Fitting a nanobody to the loops of a ferredoxin

A surface made of loops poses two chemical problems at once. Its greasy side chains need covering, while its backbone groups need hydrogen-bond partners if they are to give up water. This site, on a ferredoxin family protein from Acidithiobacillus, is mostly loop, with valines, prolines and other nonpolar residues around a glutamate.

The target sequence: MPHVITENCIMCRYGSCVDVCPVVCFHEGPNFMTIDPAECVDCGICVNACEANAIFPAAQLPPSLAHYQRLNEALSAVWPLVIEASGPLTDADAWNGAIGKLQHLVGRMNHSGG

The starting nanobody: QVQLQESGGGLVQAGGSLRLSCAASGQTFGINYMGWFRQAPGKEREFVALILWPTGKTYYADSVQGRFTISRDNAETTVYLQMNSLKPEDTAVYYCAAQQLLGEGGRRSTRYWGQGTQVTVSS

Backbone model:
Amino acid sequence: MPHVITENCIMCRYGSCVDVCPVVCFHEGPNFMTIDPAECVDCGICVNACEANAIFPAAQLPPSLAHYQRLNEALSAVWPLVIEASGPLTDADAWNGAIGKLQHLVGRMNHSGG
Amino acid sequence: QVQLQESGGGLVQAGGSLRLSCAASGQTFGINYMGWFRQAPGKEREFVALILWPTGKTYYADSVQGRFTISRDNAETTVYLQMNSLKPEDTAVYYCAAQQLLGEGGRRSTRYWGQGTQVTVSS
């Protein structure tokens, strides 16, 4: 079972998860980070590294966050794979813990060009 | 483009030791890690250990920490798994895996698997 990045990462994107991951399985968007479920080795090291506490094992994903499992898979298919995170967003600390962040997710691809 | 060949599996009594080997061949440039996964009958494949190829840094699943040691031979692109203090719950097919990163900035990842080698630990 892979790990899943969930809502609190949106607008924060601290990126410490990338630094501690032994494999290259993270994909970076403009204001969110995703885990490619095909590449994740399910080691769990990233959970405690995430300042937003946004990462869960898929088996322990709260029901209110269940849609992030498919969202991680889909966005990992279109967002660039990263070895080094770009760093926290400017207002990350202000957004950490905010509610209803899915509406703020940026960079979801329209399917116009592949 | 990368082929992985495992060897070293077998039958051993609880408390015993085995050493697995996995040699990579073909187009082996860009390998980020080599490592081991295992799958017991009726269970999902699970991570065991990996070694980052450029640096030699190692990582282990909690269930094998302190009992298993992963190592490498850079010249032969070969990874080893020394398994000590084996338990019946270590019984599984052990698969070698490698992650290859290609393309600009390492943005294209492909993971390769060996055919697997059986490890059976009798009580």

Residues are numbered sequentially along each chain, without an antibody scheme. All structures and outcomes here are computed predictions, and real binding may differ. Each round edits the parent, meaning the best design so far.

Round 1 makes Y33W in CDR1, where the binder's Tyr33 rests against the target's Val23. With Y33W, the predicted association seems to deteriorate. The variant has no dependable placement, perhaps because tryptophan's double ring is too bulky here.

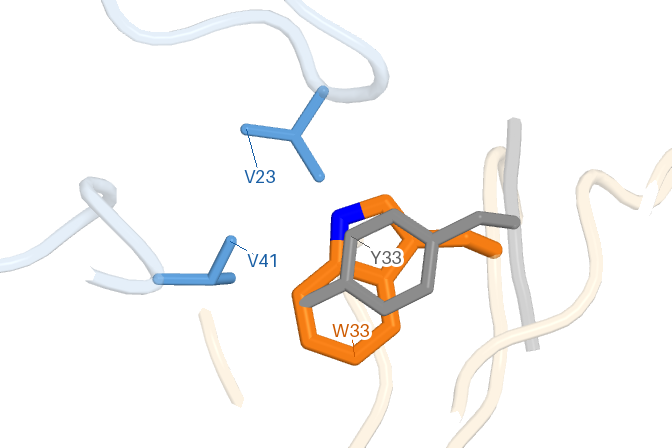
Y33W near the target's Val23 and Val41, with the old side chain gray, the new one orange and target residues blue. Each close-up shows one of several predicted models, with close polar atoms joined by dashes; some don't hold up in repeat predictions, and the text doesn't count them.

Round 2 tries R111Y in CDR3. Arg111 hydrogen-bonds to the target's Ala38 backbone and lies against Glu39. Under R111Y, predicted binding is far worse, and the pose becomes uncertain. A rigid, neutral ring is probably a poor substitute for a flexible, positive donor beside a glutamate.

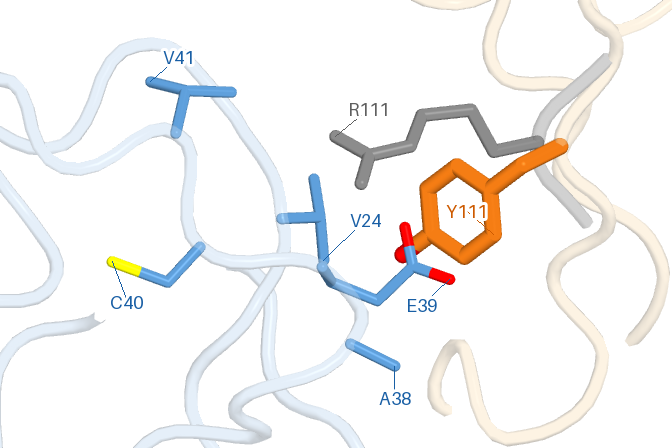
R111Y overlaid on the parent's pose, near the target's Ala38 and Glu39.

Round 3 combines Q99K + S109G in CDR3. Gln99 hydrogen-bonds to the target's Val24 backbone, and Ser109 to Glu39. For this variant, the interface is expected to bind far worse, with no clear docking position. Both polar contacts are disturbed together, so either edit could be responsible.

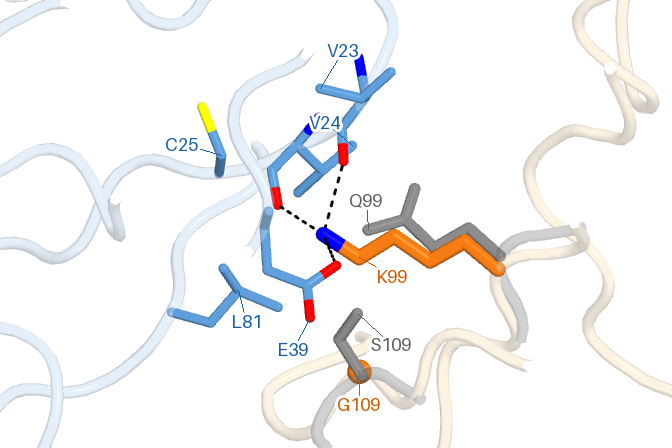
Q99K + S109G near the target's Val24 and Glu39.

Round 4 makes N32H in CDR1, where Asn32 only grazes the target's Pro22, Val23 and Val24. The predicted outcome is a gain of affinity, and this design becomes the parent. His32 hydrogen-bonds to the Pro22 backbone and packs against both valines, while the binder's Arg111 adds a bond to the Glu39 backbone. Histidine likely suits the spot because one compact ring offers both a donor and a flat packing face.

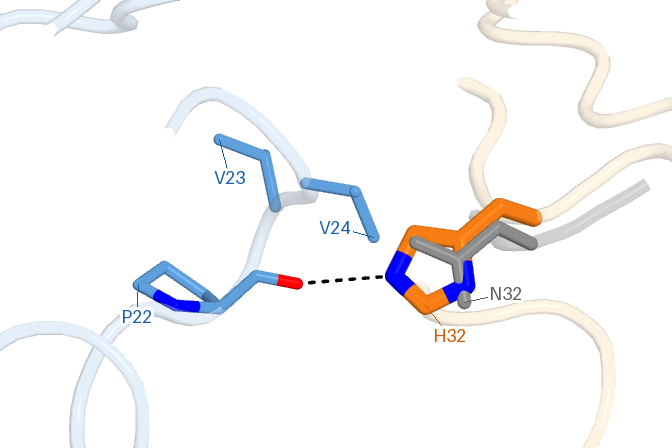
N32H beside the target's Pro22, Val23 and Val24.

Round 5 pairs R107L + R111K in CDR3. Arg107 brushes the target's Pro80 and Leu81, while Arg111 bonds to the backbone of Ala38 and Glu39. Introduced together, the edits are about neutral for predicted binding, so the parent stays. Leu107 reaches the target's Ile83, and Lys111 keeps the Ala38 bond but loses the one to Glu39. A gain and a loss may be cancelling.

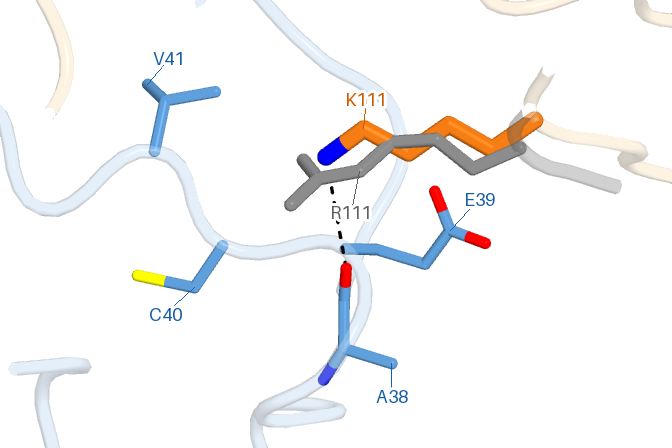
R111K near the target's Ala38 and Glu39.

Round 6 tries H32R + R107Y, replacing the histidine on the target's Pro22 to Val24 loop and the arginine that skims Pro80 and Leu81. With this pair, the modelled association deteriorates sharply, and no reliable pose emerges. Arginine may be too long for the histidine's niche, though the tyrosine could also contribute.

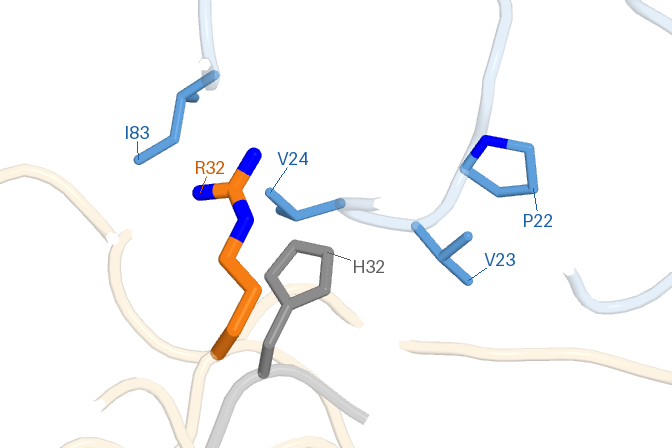
H32R near the target's Pro22, Val23 and Val24.

Round 7 makes L50Y in CDR2, where Leu50 packs against the target's Val41. Under L50Y, predicted binding is much worse, and the nanobody's placement is in doubt. The binder's Phe37 and Phe47 already crowd around that valine, so another ring may not fit.

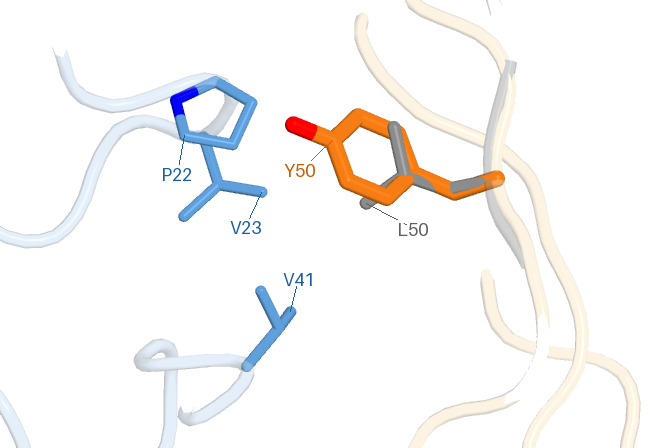
L50Y overlaid on the parent's pose, near the target's Val23 and Val41.

Round 8 combines Y59I + Q99L. Tyr59, in CDR2, covers the target's Pro22 and Ile45, while Gln99 now bonds to both the Val24 backbone and Glu39. This variant is predicted to bind far worse and finds no convincing pose. Leucine cannot make glutamine's hydrogen bonds and isoleucine lacks tyrosine's reach, so both edits are suspects.

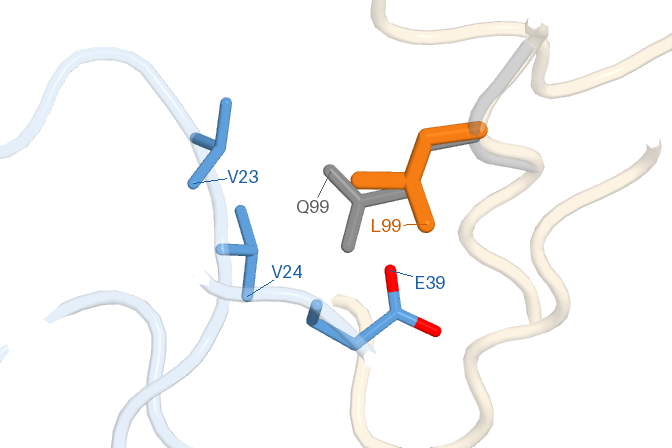
Q99L overlaid on the parent's pose, near the target's Val24 and Glu39.

Round 9 tries Y33R + L50G, changing residues that sit on the target's Val23 and Val41, respectively. The predicted outcome is a large loss of affinity, with the complex poorly defined. Putting a charge against one valine and uncovering the other plausibly spoils the nonpolar packing.

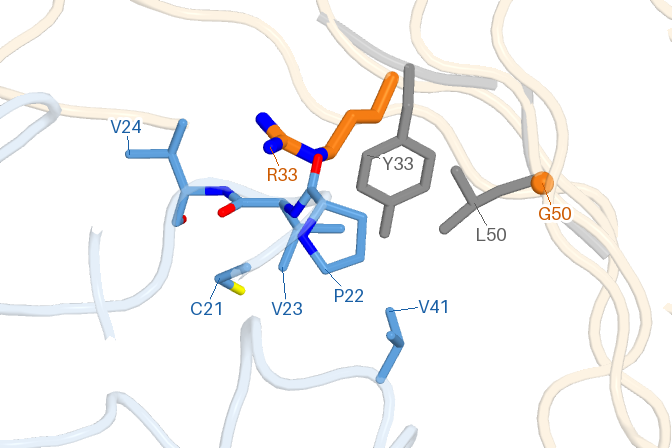
Y33R + L50G overlaid on the parent's pose, near the target's Val23 and Val41.

Round 10 makes S109T + T110G. Ser109 bonds to the target's Glu39, which Thr110 hardly touches. In this binder the pair is a neutral change for predicted binding, and the parent stays. Thr109 keeps the hydrogen bond and also meets the target's Val24, while Gly110 makes no lasting contact. Keeping a small hydroxyl side chain probably explains the tolerance.

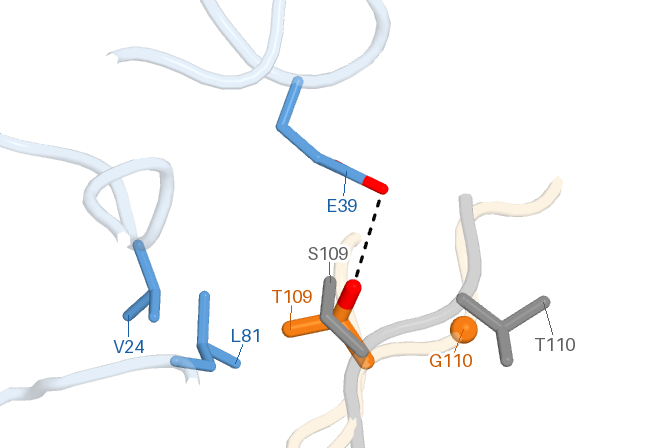
S109T + T110G near the target's Val24 and Glu39.

Round 11 pairs L101V + R107L in CDR3. Leu101 lies on the target's Val24, and Arg107 is at the fringe of Pro80 and Leu81. With these edits, the predicted association improves, giving a new parent. Val101 still touches Val24, and Leu107 settles against the target's Leu81, Val82 and Ile83. Leucine seems well matched to that greasy stretch, but R107L was part of a neutral pair earlier, and neither edit is tested alone.

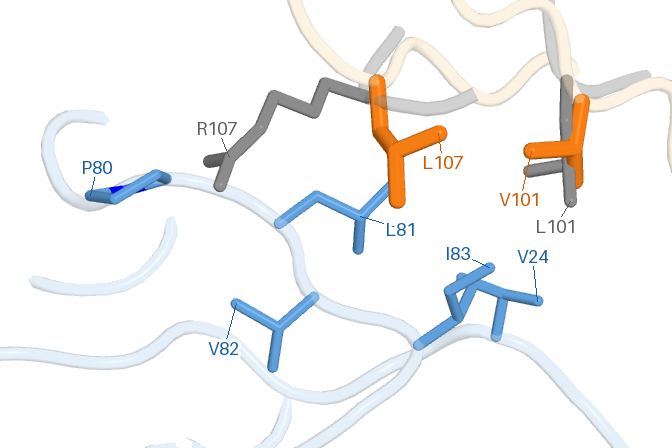
L101V + R107L near the target's Val24, Leu81, Val82 and Ile83.

Round 12 tries Y59T + L107F. Tyr59 spans the target's Pro22 and Ile45, and Leu107 covers Leu81 to Ile83. Under this pair, modelled binding is worse. Thr59 keeps Pro22 but loses Ile45, and Phe107 keeps Leu81 and Ile83 but loses Val82. Either reduction in packing could account for the decline.

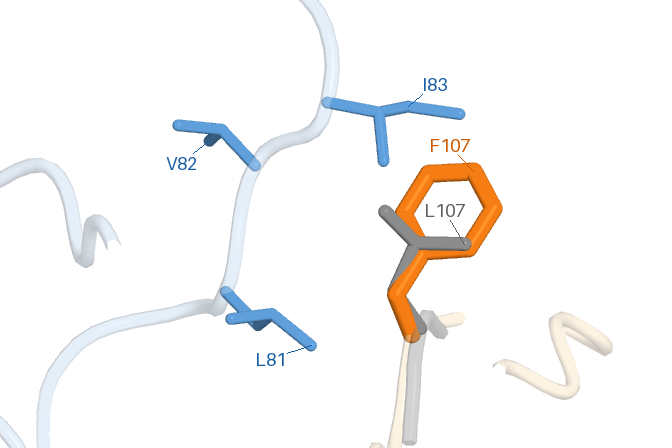
L107F beside the target's Leu81, Val82 and Ile83.

Round 13 makes Y59T + S109M, changing the same tyrosine and the serine bonded to the target's Glu39. For this variant, the interface is expected to bind far worse. Thr59 again touches only Pro22, and Met109 leans on Glu39 and Leu81 without a hydrogen bond. The binder's Arg111 gains a salt bridge to Glu39, which apparently does not compensate.

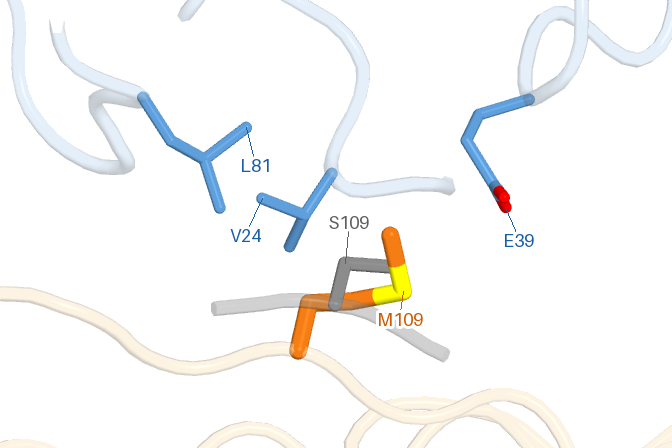
S109M near the target's Glu39 and Leu81.

Round 14 makes Y59T alone, removing the ring that lies across the target's Pro22 and Ile45. The predicted outcome is a loss of affinity. Threonine touches Pro22 but seems too short to reach Ile45. This edit could therefore explain the decline in round 12, while the steeper one in round 13 points to an added cost from S109M.

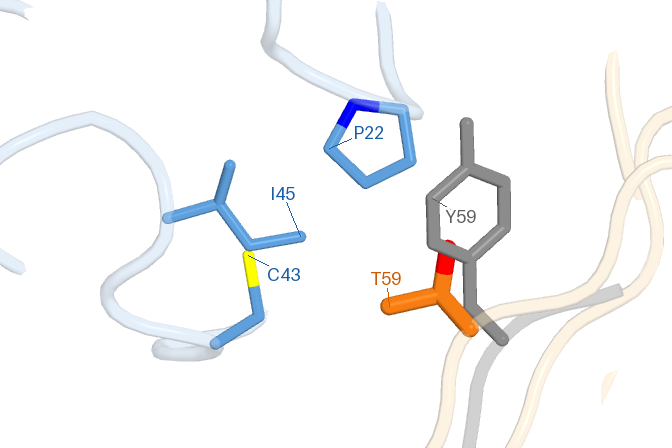
Y59T near the target's Pro22 and Ile45.

Round 15 combines S109L + R111G. Ser109 bonds to the target's Glu39, and Arg111 lies along that residue while bonding to the Ala38 backbone. Together the edits are a major setback for predicted binding, leaving no trustworthy pose. Neither replacement offers a side-chain donor, which probably leaves this polar patch short of partners.

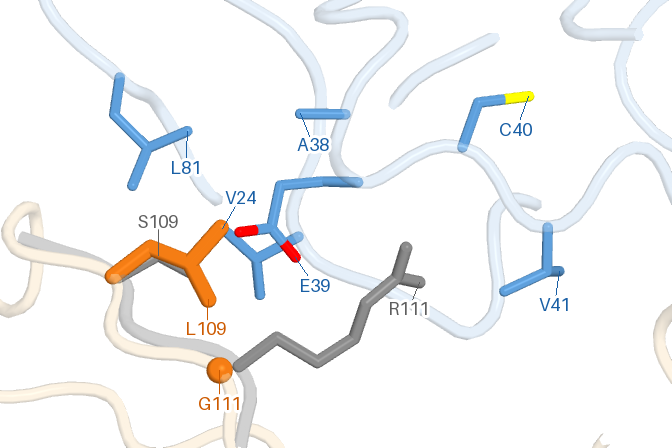
S109L + R111G overlaid on the parent's pose, near the target's Ala38 and Glu39.

Round 16 tries H32L + S109K, replacing the binder's hydrogen-bond partners for the target's Pro22 backbone and Glu39. With this pair, the computed association deteriorates badly. The nanobody docks differently: Leu32 meets Val24 and Ile83, while Lys109 bonds to His27, forms a salt bridge with Asp36 and rests on Glu39. These new target contacts apparently cannot replace the original arrangement.

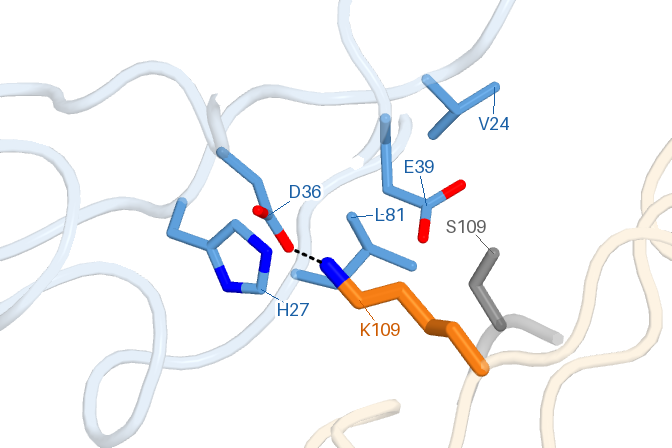
S109K near the target's His27, Asp36 and Glu39.

Round 17 makes L52A + L107I. Leu52, in CDR2, packs on the target's Pro22, and Leu107 on Leu81 to Ile83. Under these edits, predicted binding is essentially unaffected, and the parent stays. Ala52 scarcely reaches Pro22, Ile107 misses Val82, and the binder's His32 and Ser109 lose their hydrogen bonds. The contacts do not explain why this costs so little.

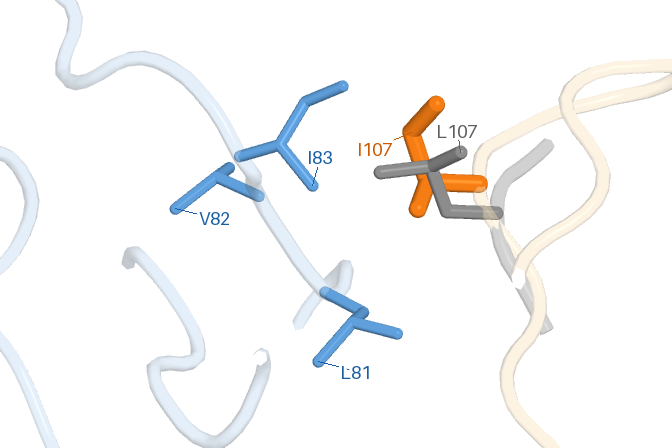
L107I beside the target's Leu81, Val82 and Ile83.

Round 18 pairs L52I + G106R. Leu52 sits on the target's Pro22, and Gly106, in CDR3, has no consistent contact. This variant is predicted to bind better and becomes the parent. Ile52 stays on Pro22, and Arg106 hydrogen-bonds to the backbone of the target's helical Val78, though the binder's Leu107 slips off Val82. The arginine's long reach is an appealing explanation, but the isoleucine may share the credit.

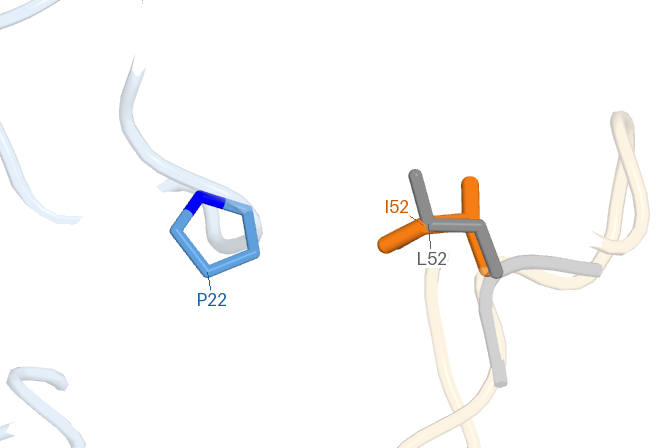
L52I beside the target's Pro22.

That design is the best overall, carrying N32H + L52I + L101V + G106R + R107L. It is predicted to bind far better than the starting nanobody, although confidence in its modelled interface is only moderate.

The final sequence: QVQLQESGGGLVQAGGSLRLSCAASGQTFGIHYMGWFRQAPGKEREFVALIIWPTGKTYYADSVQGRFTISRDNAETTVYLQMNSLKPEDTAVYYCAAQQVLGEGRLRSTRYWGQGTQVTVSS

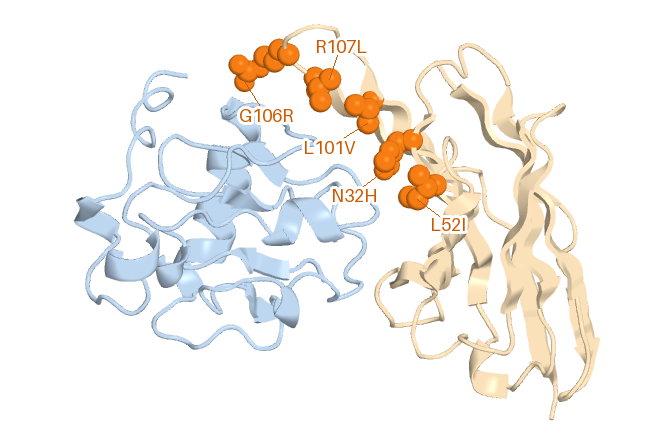
The final complex, with the target pale blue, the binder pale orange and side chains that differ from the start as orange spheres.

On this target, the predictions favor close-fitting nonpolar cover with well-placed hydrogen-bond donors. For the target's Pro22 to Val24 loop, that means histidine at binder position 32, tyrosine at 33 and an aliphatic residue at 101, with Tyr59 reaching across to Ile45. The target's Val41 is covered by the binder's Phe37, Phe47 and Leu50. Around the target's Glu39, the favored partners are glutamine at 99, serine or threonine at 109, and arginine or perhaps lysine at 111. Leucine at 107 against the target's Leu81 and Ile83, isoleucine at 52 and arginine at 106 have support only from paired edits.

The predictions argue against bigger rings at 33 and 50, threonine at 59 and tyrosine at 111. Variants with a long side chain at 109, or with His32 or Gln99 swapped out of the parent, also fare poorly, though each carries a second edit.